# Fitting a minibinder to a Bradyrhizobium metal binding domain-containing protein

The starting design was a helical minibinder of 63 residues with no well-defined placement on its target, a metal binding domain-containing protein from Bradyrhizobium. All structures and outcomes described here were computed, and none was measured in a laboratory.

Target sequence: MHPAAVQALFEEETKHLGPALCARRGWTMHRIDFPIINCSFNGCGRTPLRLTLTCDNWNELPPSIRLETPSGEPLRVLPPNPTGVFHAGPHHVTNLPFVCMRGSREYHTHPSHVTDYWDGCRGSSSYTIGGIMTQIWNAWLKGAG

Starting design: DYDFSGYPDDKEEFKEFLKNPQERADLERLYRIFKARGYKDEKEAKNRALKIFYDIFLKEKKQ

Predicted starting complex, target first:
């Protein structure tokens, strides 16, 4: 899709990721600047989980998602993982742990999931940019125990 | 159908730009995405997609 159209869609889908939402959810939004979202999940007495989403061909591709330490370095030690969403990997492209979930580029490019097509997800409100972030956040919350 | 009434100065040239199969396919995809994002009015989703493509058309015309 044309880069200007990709950017317009990104901006439309990130409008709702404002201060009020972030305050309610315990999110720190470090950056929303197409194609990048950089955000930390806070709370539950836990070390924050930081993410960078790279939405460089949104919505043709799901975002590429990097797990990070609170300082923004690549995460090497996974949070508690009862749902399997945070996968030790390493991912064959990044050589890092990754988000193993529909809506993550790392999931859909993994050899075990290459036939679980992104096109089957991309029309749903669960697979908007905010929907993907919410699913990862919920997985992180489930590890609070 | 798309409403070109907002582009009177370039209307026929812009319509011709959108006869390109790749440009047309991209416009239709953008419209469908906007509609799926909960635009309640099909006309609003079409008009928004068309406006984005008008800006693309203007940029390509200047090159």
């Amino acid at each position: 899709m044309h880069p200007a159209a990709v950017q317009a869609l990104f901006e439309e889908e990130t409008k709702h990721l404002g201060p009020a939402l972030c305050a309610r959810r315990g999110w720190t939004m470090h950056r929303i600047d197409f194609p990048i979202i950089n955000c930390s999940f806070n709370g539950c007495g836990r070390t924050p989980l930081r993410l960078t989403l790279t939405c460089d061909n949104w919505n043709e591709l799901p975002p590429s998602i990097r797990l990070e330490t609170p300082s923004g370095e690549p995460l090497r030690v996974l949070p508690p993982n009862p749902t399997g969403v945070f996968h030790a990997g390493p991912h064959h492209v990044t050589n890092l742990p990754f988000v193993c979930m529909r809506g993550s580029r790392e999931y859909h490019t993994h050899p075990s999931h290459v036939t679980d097509y992104w096109d089957g997800c991309r029309g749903s409100s669960s697979y908007t940019i905010g929907g993907i972030m919410t699913q990862i956040w919920n997985a992180w919350l489930k590890g609070a125990g | 159908d798309y409403d070109f009434s907002g582009y009177p100065d370039d209307k026929e040239e812009f319509k011709e730009f959108l006869k390109n199969p790749q440009e047309r396919a991209d416009l239709e995809r953008l419209y469908r995405i906007f509609k799926a994002r909960g635009y309640k009015d099909e006309k609003e989703a079409k008009n928004r997609a068309l406006k984005i493509f008008y800006d693309i058309f203007l940029k390509e015309k200047k090159q």

Each mutant was made from, and compared with, the best binder so far, called the working design.

## 1. I33H

The I33H mutant was predicted to bind less avidly than the starting design. The replacement put a polar ring in place of an aliphatic side chain in helix 2. Neither binder was placed reliably, so contacts could not explain the decline, and I33 stayed.

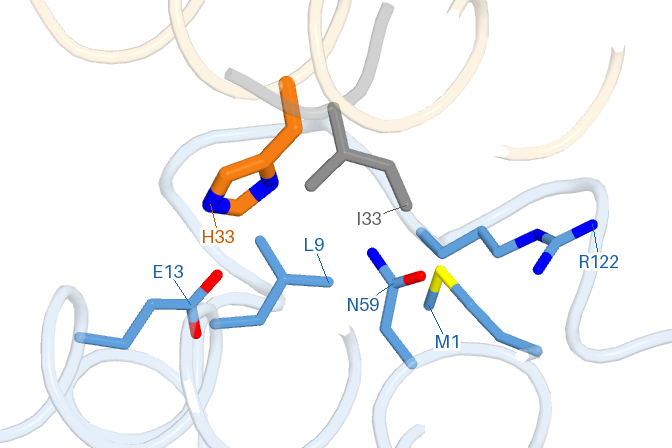
I33H near target M1, L9, E13 and N59, with the old side chain gray, the new one orange and target residues blue. These views use one predicted model apiece and draw its polar contacts as dashes; only those that persist from model to model count as bonds in the text.

## 2. E42W+I56V

E42W+I56V was modelled as about as effective a binder as the working design. Helix 3 exchanged an acid for an indole and lost a methyl group, but its position on the target remained uncertain. Neither replacement was kept.

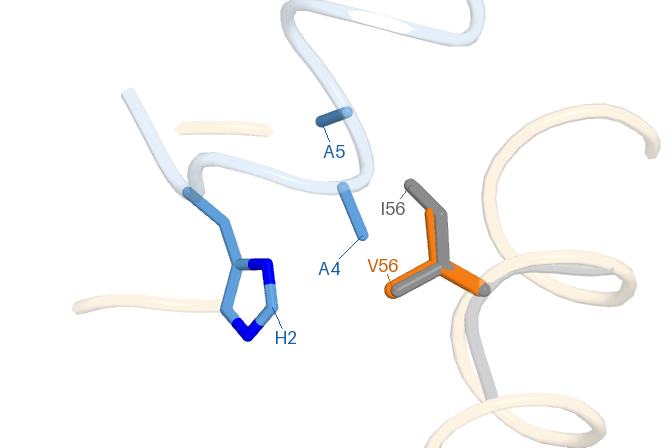
I56V near target H2, A4 and A5, with the old binder superimposed on the new pose.

## 3. R24W+R48K

The binder bearing R24W+R48K outperformed the working design in prediction and took its place. A defined complex emerged, in which K48 of helix 3 formed a salt bridge with target E12. W24, in helix 2, made no consistent contact. The charge pair may have helped locate the binder, although neither replacement was tested alone.

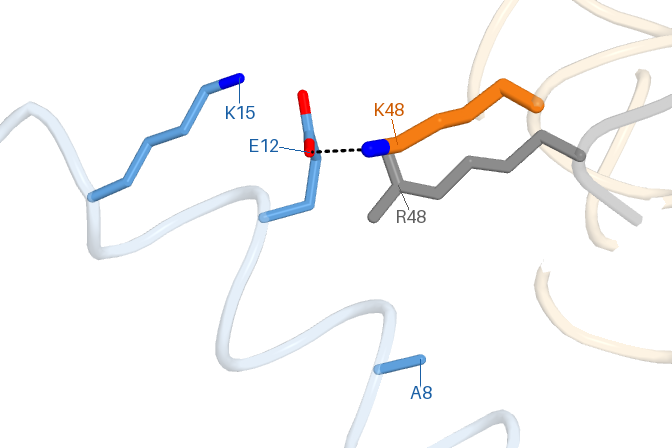
R48K beside target A8, E12 and K15.

## 4. D9E+R29K

With D9E+R29K introduced, predicted affinity rose, and both were kept. Binder loop residue 9 had no lasting contact in either form. In helix 2, R29 had both rested against target E60 and formed a salt bridge with it, whereas K29 kept just the bridge. Binder K48 now also packed against target E12, while approaching the like charge of target K15. The benefit may have come from this adjustment of the wider fit.

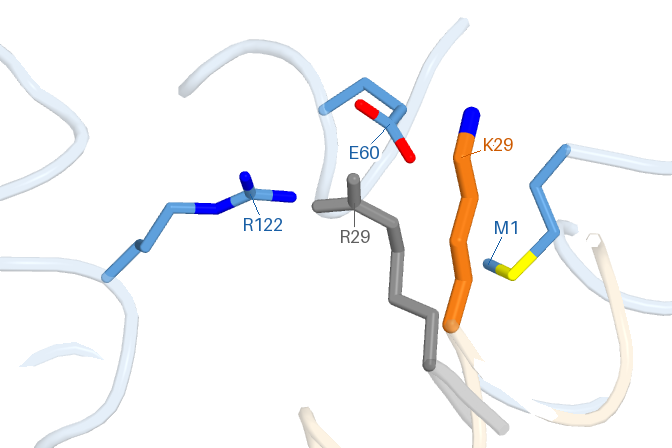
R29K beside target M1, E60 and R122.

## 5. D26W+R37H

Predicted binding dropped with D26W+R37H, and the pair was discarded. Both sites lay in helix 2. W26 still lay against target M1 and H2 but lost the aspartate's hydrogen bond to the H2 backbone. H37 stayed against target T128, trading arginine's salt bridge with target E13 for hydrogen bonds to E13 and the backbone of target R122. Either lost interaction could have mattered.

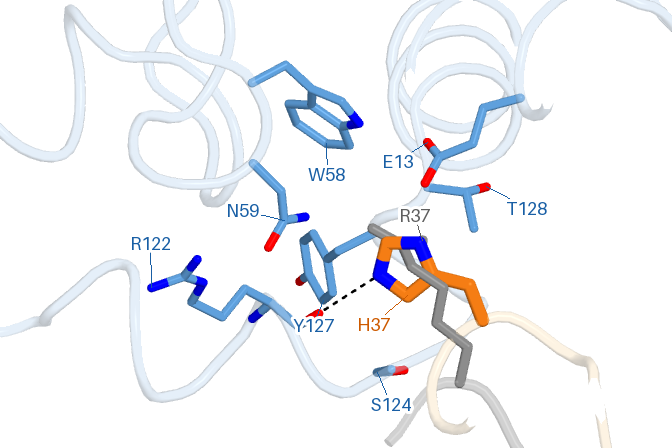
R37H among target E13, R122, S124 and T128.

## 6. G6E+E23R+A36G

The G6E+E23R+A36G mutant was expected to bind more avidly, and it became the working design. Binder loop residue 6 still had no regular partner, and position 23 lost a glancing contact with target H2. Removing the methyl group at 36 loosened contact with target G123, while binder R37 gained a hydrogen bond to the backbone of target S124. Glycine perhaps let helix 2 settle differently against this loop, though its effect was not isolated.

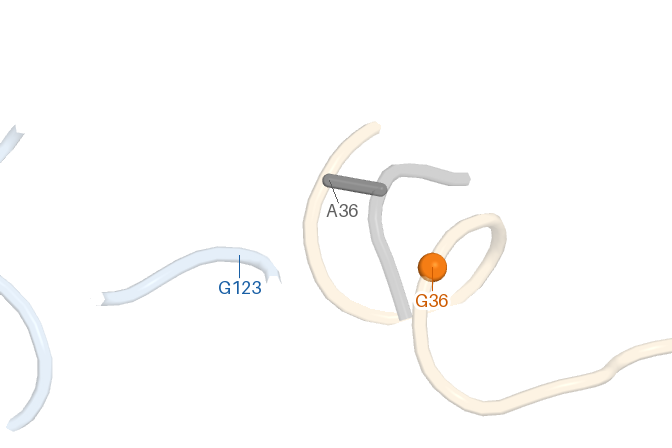
A36G beside target G123.

## 7. K40Y+F53L

K40Y+F53L was computed to be about as good a binder as the working design and was not adopted. In the binder's loop, Y40 gave target E12 a hydrogen bond where lysine had made no lasting contact. In helix 3, L53 lost the phenyl ring's packing against target H2 and A5. A gain and a loss may have cancelled.

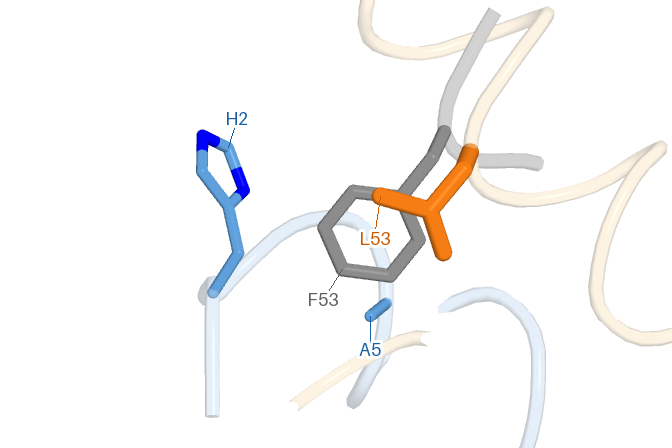
F53L beside target H2 and A5.

## 8. F53Y+E60G

The binder bearing F53Y+E60G underperformed the working design in prediction and was set aside. Y53 retained contact with target A5 but not H2, and G60 lost the hydrogen bond from binder E60 to that same histidine. Helix 3 thus engaged target H2 less, and glycine may also have loosened the helix.

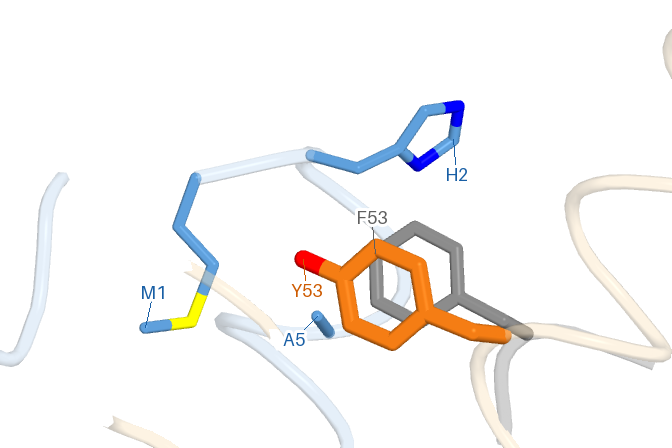
F53Y near target M1, H2 and A5.

## 9. D26V+E60T

With D26V+E60T introduced, modelled affinity fell sharply, and neither was kept. Binder D26 had rested on target M1 and hydrogen-bonded to the backbone of target H2, which binder E60 also engaged. The mutant had no dependable placement, suggesting that one or both carboxylates helped secure the target's N-terminus.

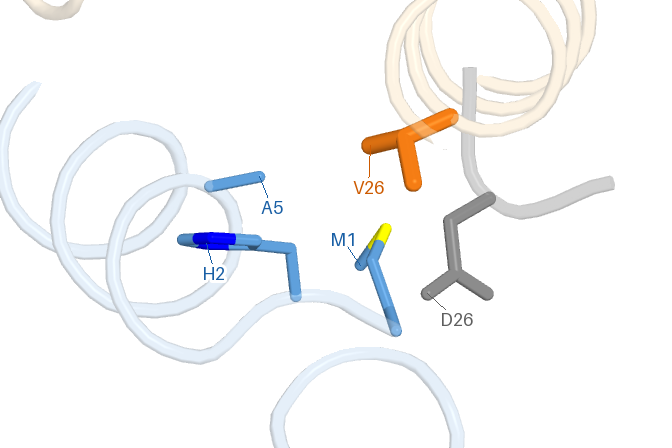
D26V near target M1, H2 and A5.

## 10. K29L+Y31F+Y39S

Computed binding declined with K29L+Y31F+Y39S, so the working design stood. L29 lay against target M1 but could not reproduce lysine's salt bridge with target E60. Binder residue 31 had no regular partner either way, and S39 lost the loop tyrosine's light touch on target E12. The missing charge pair was a plausible cause, though not an isolated one.

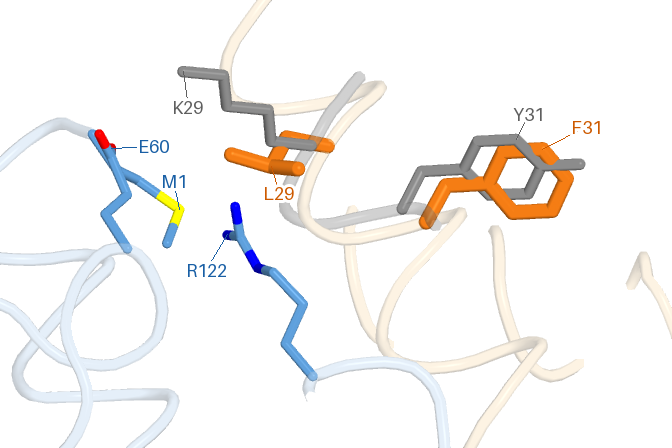
K29L+Y31F with target M1, E60 and R122.

## 11. L30V+Y39D

The L30V+Y39D mutant was predicted to bind less avidly and was rejected. L30 in helix 2 had spanned target M1 and L9, whereas the shorter valine reached only M1. D39 no longer brushed target E12 and may have repelled it. Binder R37 also lost its hydrogen bond to the backbone of target S124.

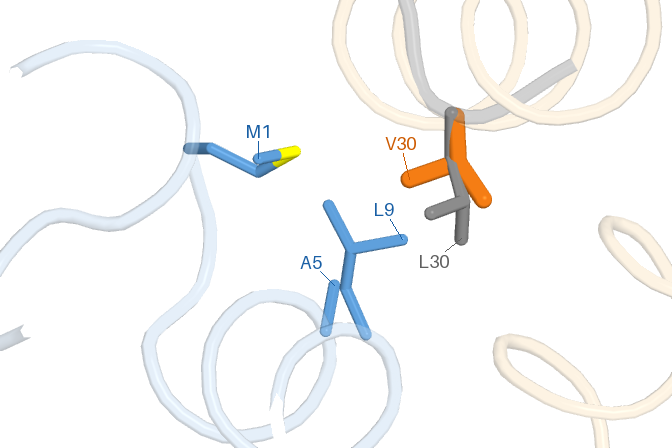
L30V beside target M1, A5 and L9.

## 12. D26E+I52L+I56R

D26E+I52L+I56R was modelled as a far weaker binder and was dropped. In helix 3, I52 had covered target A5 and A8, and I56 target H2, A4 and A5. The mutant could not be placed with confidence. Arginine probably suited this alanine-rich surface poorly, but reshaping residue 52 or lengthening the backbone-bonding acid at 26 could also have contributed.

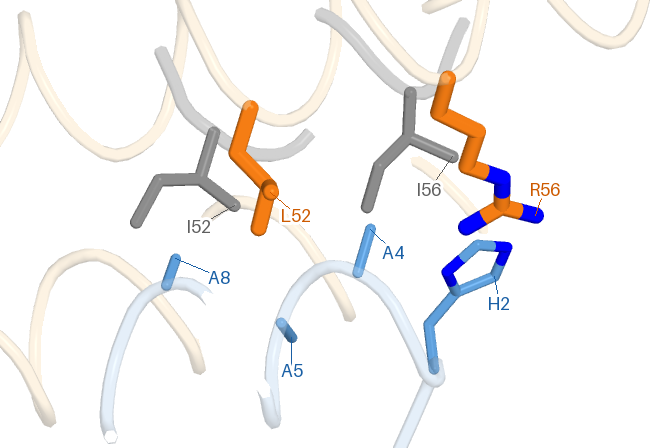
I52L+I56R with target H2, A4, A5 and A8.

## 13. D26M+F53Q

The binder bearing D26M+F53Q fell far short of the working design in prediction and was not retained. Its placement became uncertain. Methionine lacked the carboxylate that had bonded to the backbone of target H2, and glutamine lacked the ring that had covered target H2 and A5. Together they may have released the target's N-terminal region from both helices.

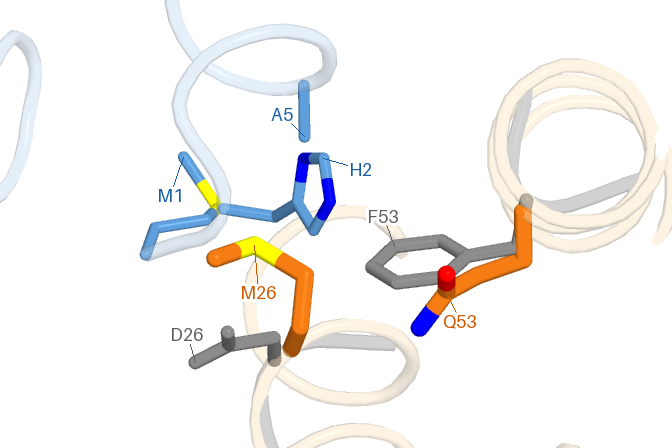
D26M+F53Q near target M1, H2 and A5, with the mutant superimposed on the earlier design's pose.

## 14. R37I

With R37I introduced, predicted affinity rose, and the replacement was carried forward. Arginine had formed a salt bridge with target E13, bonded to the backbone of target S124 and rested on target T128. Isoleucine gave up both polar links and nestled against target E13, G123 and T128, while binder Y39 packed against target E12. Compact nonpolar packing apparently served better here than a flexible, charged side chain that was costly to desolvate.

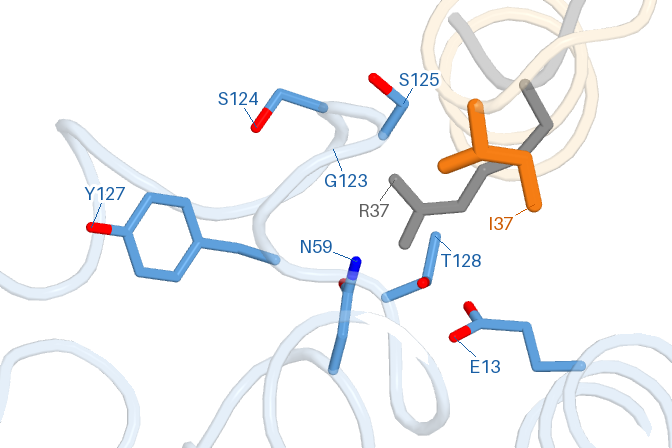
R37I among target E13, G123, S124 and T128.

## 15. R23L+K40Y

Predicted binding strengthened with R23L+K40Y, and both were retained. Neither old side chain had held a consistent contact. Now L23 grazed target H2, and Y40 hydrogen-bonded to target E12. Binder Y39 gave up its packing and hydrogen bond with E12 to lie against target H16, while I37 shifted from target E13 to S124. The Y40 bond had also appeared in mutant 7, where F53L may have masked a benefit, but a role for L23 could not be excluded.

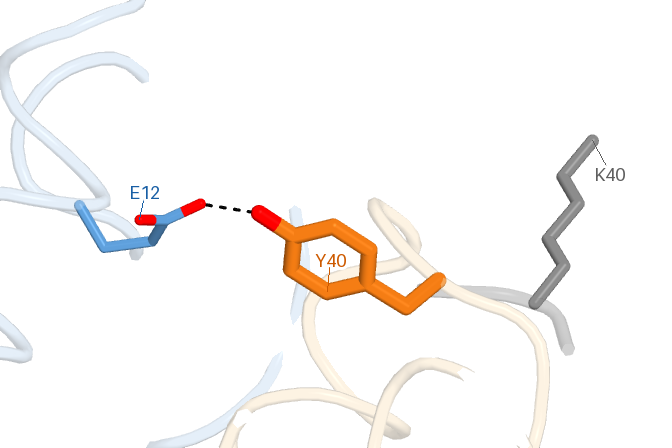
K40Y beside target E12, with the old binder superimposed on the new pose.

## 16. G36Q+I37T

The G36Q+I37T mutant was expected to bind far less avidly and was discarded. G36 had skimmed target G123, S124 and S125, whereas Q36 pressed on G123 alone. T37 only brushed G123 and S125, losing isoleucine's snug fit against target G123, S124 and T128. Binder K29 also lost its packing against target M1. Added bulk beside a smaller, more polar residue probably spoiled the match to this loop.

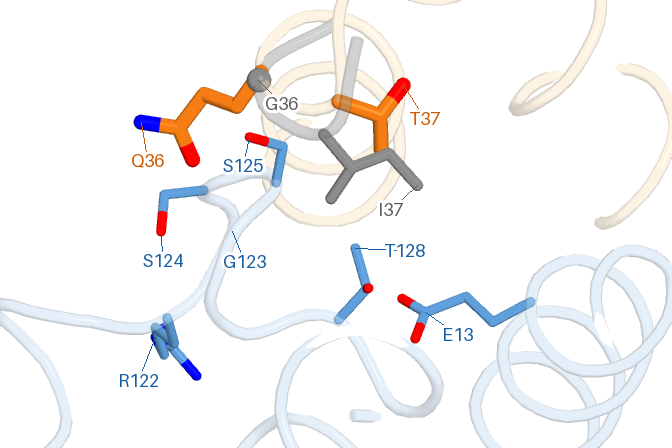
G36Q+I37T near target G123, S124, S125 and T128.

## 17. D26P+E60I

D26P+E60I was computed to be a much weaker binder and was rejected. No reliable arrangement of the complex remained. Neither new side chain could supply the hydrogen bonds that binder D26 and E60 had made with target H2, and proline may also have distorted helix 2.

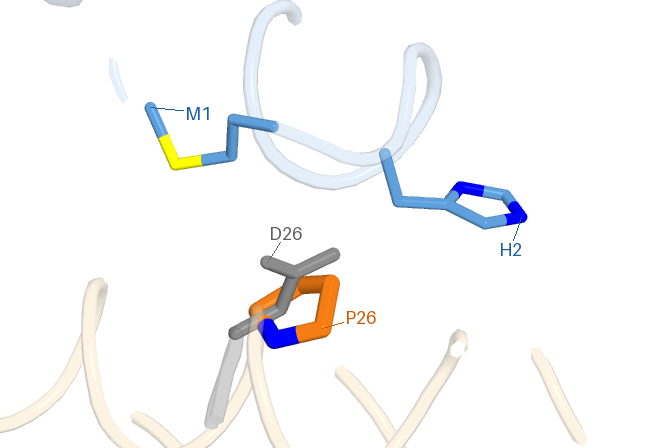
D26P beside target M1 and H2.

## 18. I52L+F53M

The binder bearing I52L+F53M greatly underperformed the working design in prediction and was not kept. L52 held target A8 but lost A5, and M53 lost the ring's contact with that same alanine. In helix 2, K29 parted from target M1 and L30 from target L9. Side-chain shape seemed to matter, since both replacements remained hydrophobic.

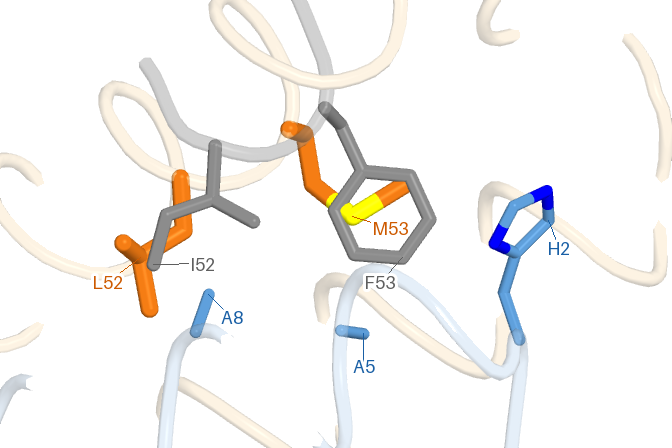
I52L+F53M with target H2, A5 and A8.

## The final design and the target's preferences

Mutant 15 was the best design overall, with a confidently modelled interface and far better predicted binding than the start. It carried G6E+D9E+E23L+R24W+R29K+A36G+R37I+K40Y+R48K.

Final design: DYDFSEYPEDKEEFKEFLKNPQLWADLEKLYRIFKGIGYYDEKEAKNKALKIFYDIFLKEKKQ

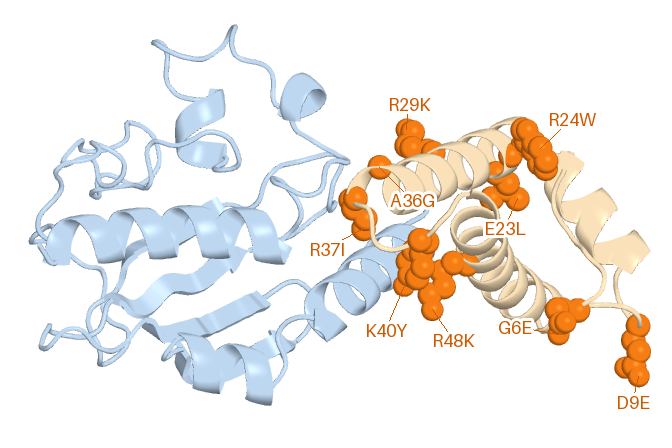
The final complex, with the target pale blue, the binder pale orange and side chains that differ from the start as orange spheres.

The predictions favored a closely fitted nonpolar center. Binder L30, I33 and F34 gathered around target L9, while I52, F53 and I56 together covered target H2, A4, A5 and A8. Against the target's G123 loop they favored isoleucine at 37, the only gain traced to a single replacement, with glycine beside it.

Around this center, the favored design placed specific polar partners. Binder D26 and E60 hydrogen-bonded to target H2, K29 paired with target E60, and K48 and Y40 shared target E12. The ring of binder Y39 rested on target H16.

The predictions disfavored histidine at binder position 33. They also disfavored mutants that replaced D26 or binder E60, removed the charge at 29 or the ring at 39, shortened L30, reshaped I52 and F53, put arginine at 56, or combined glutamine at 36 with threonine at 37. Those warnings came from combined replacements, so they applied more firmly to each combination than to any one residue.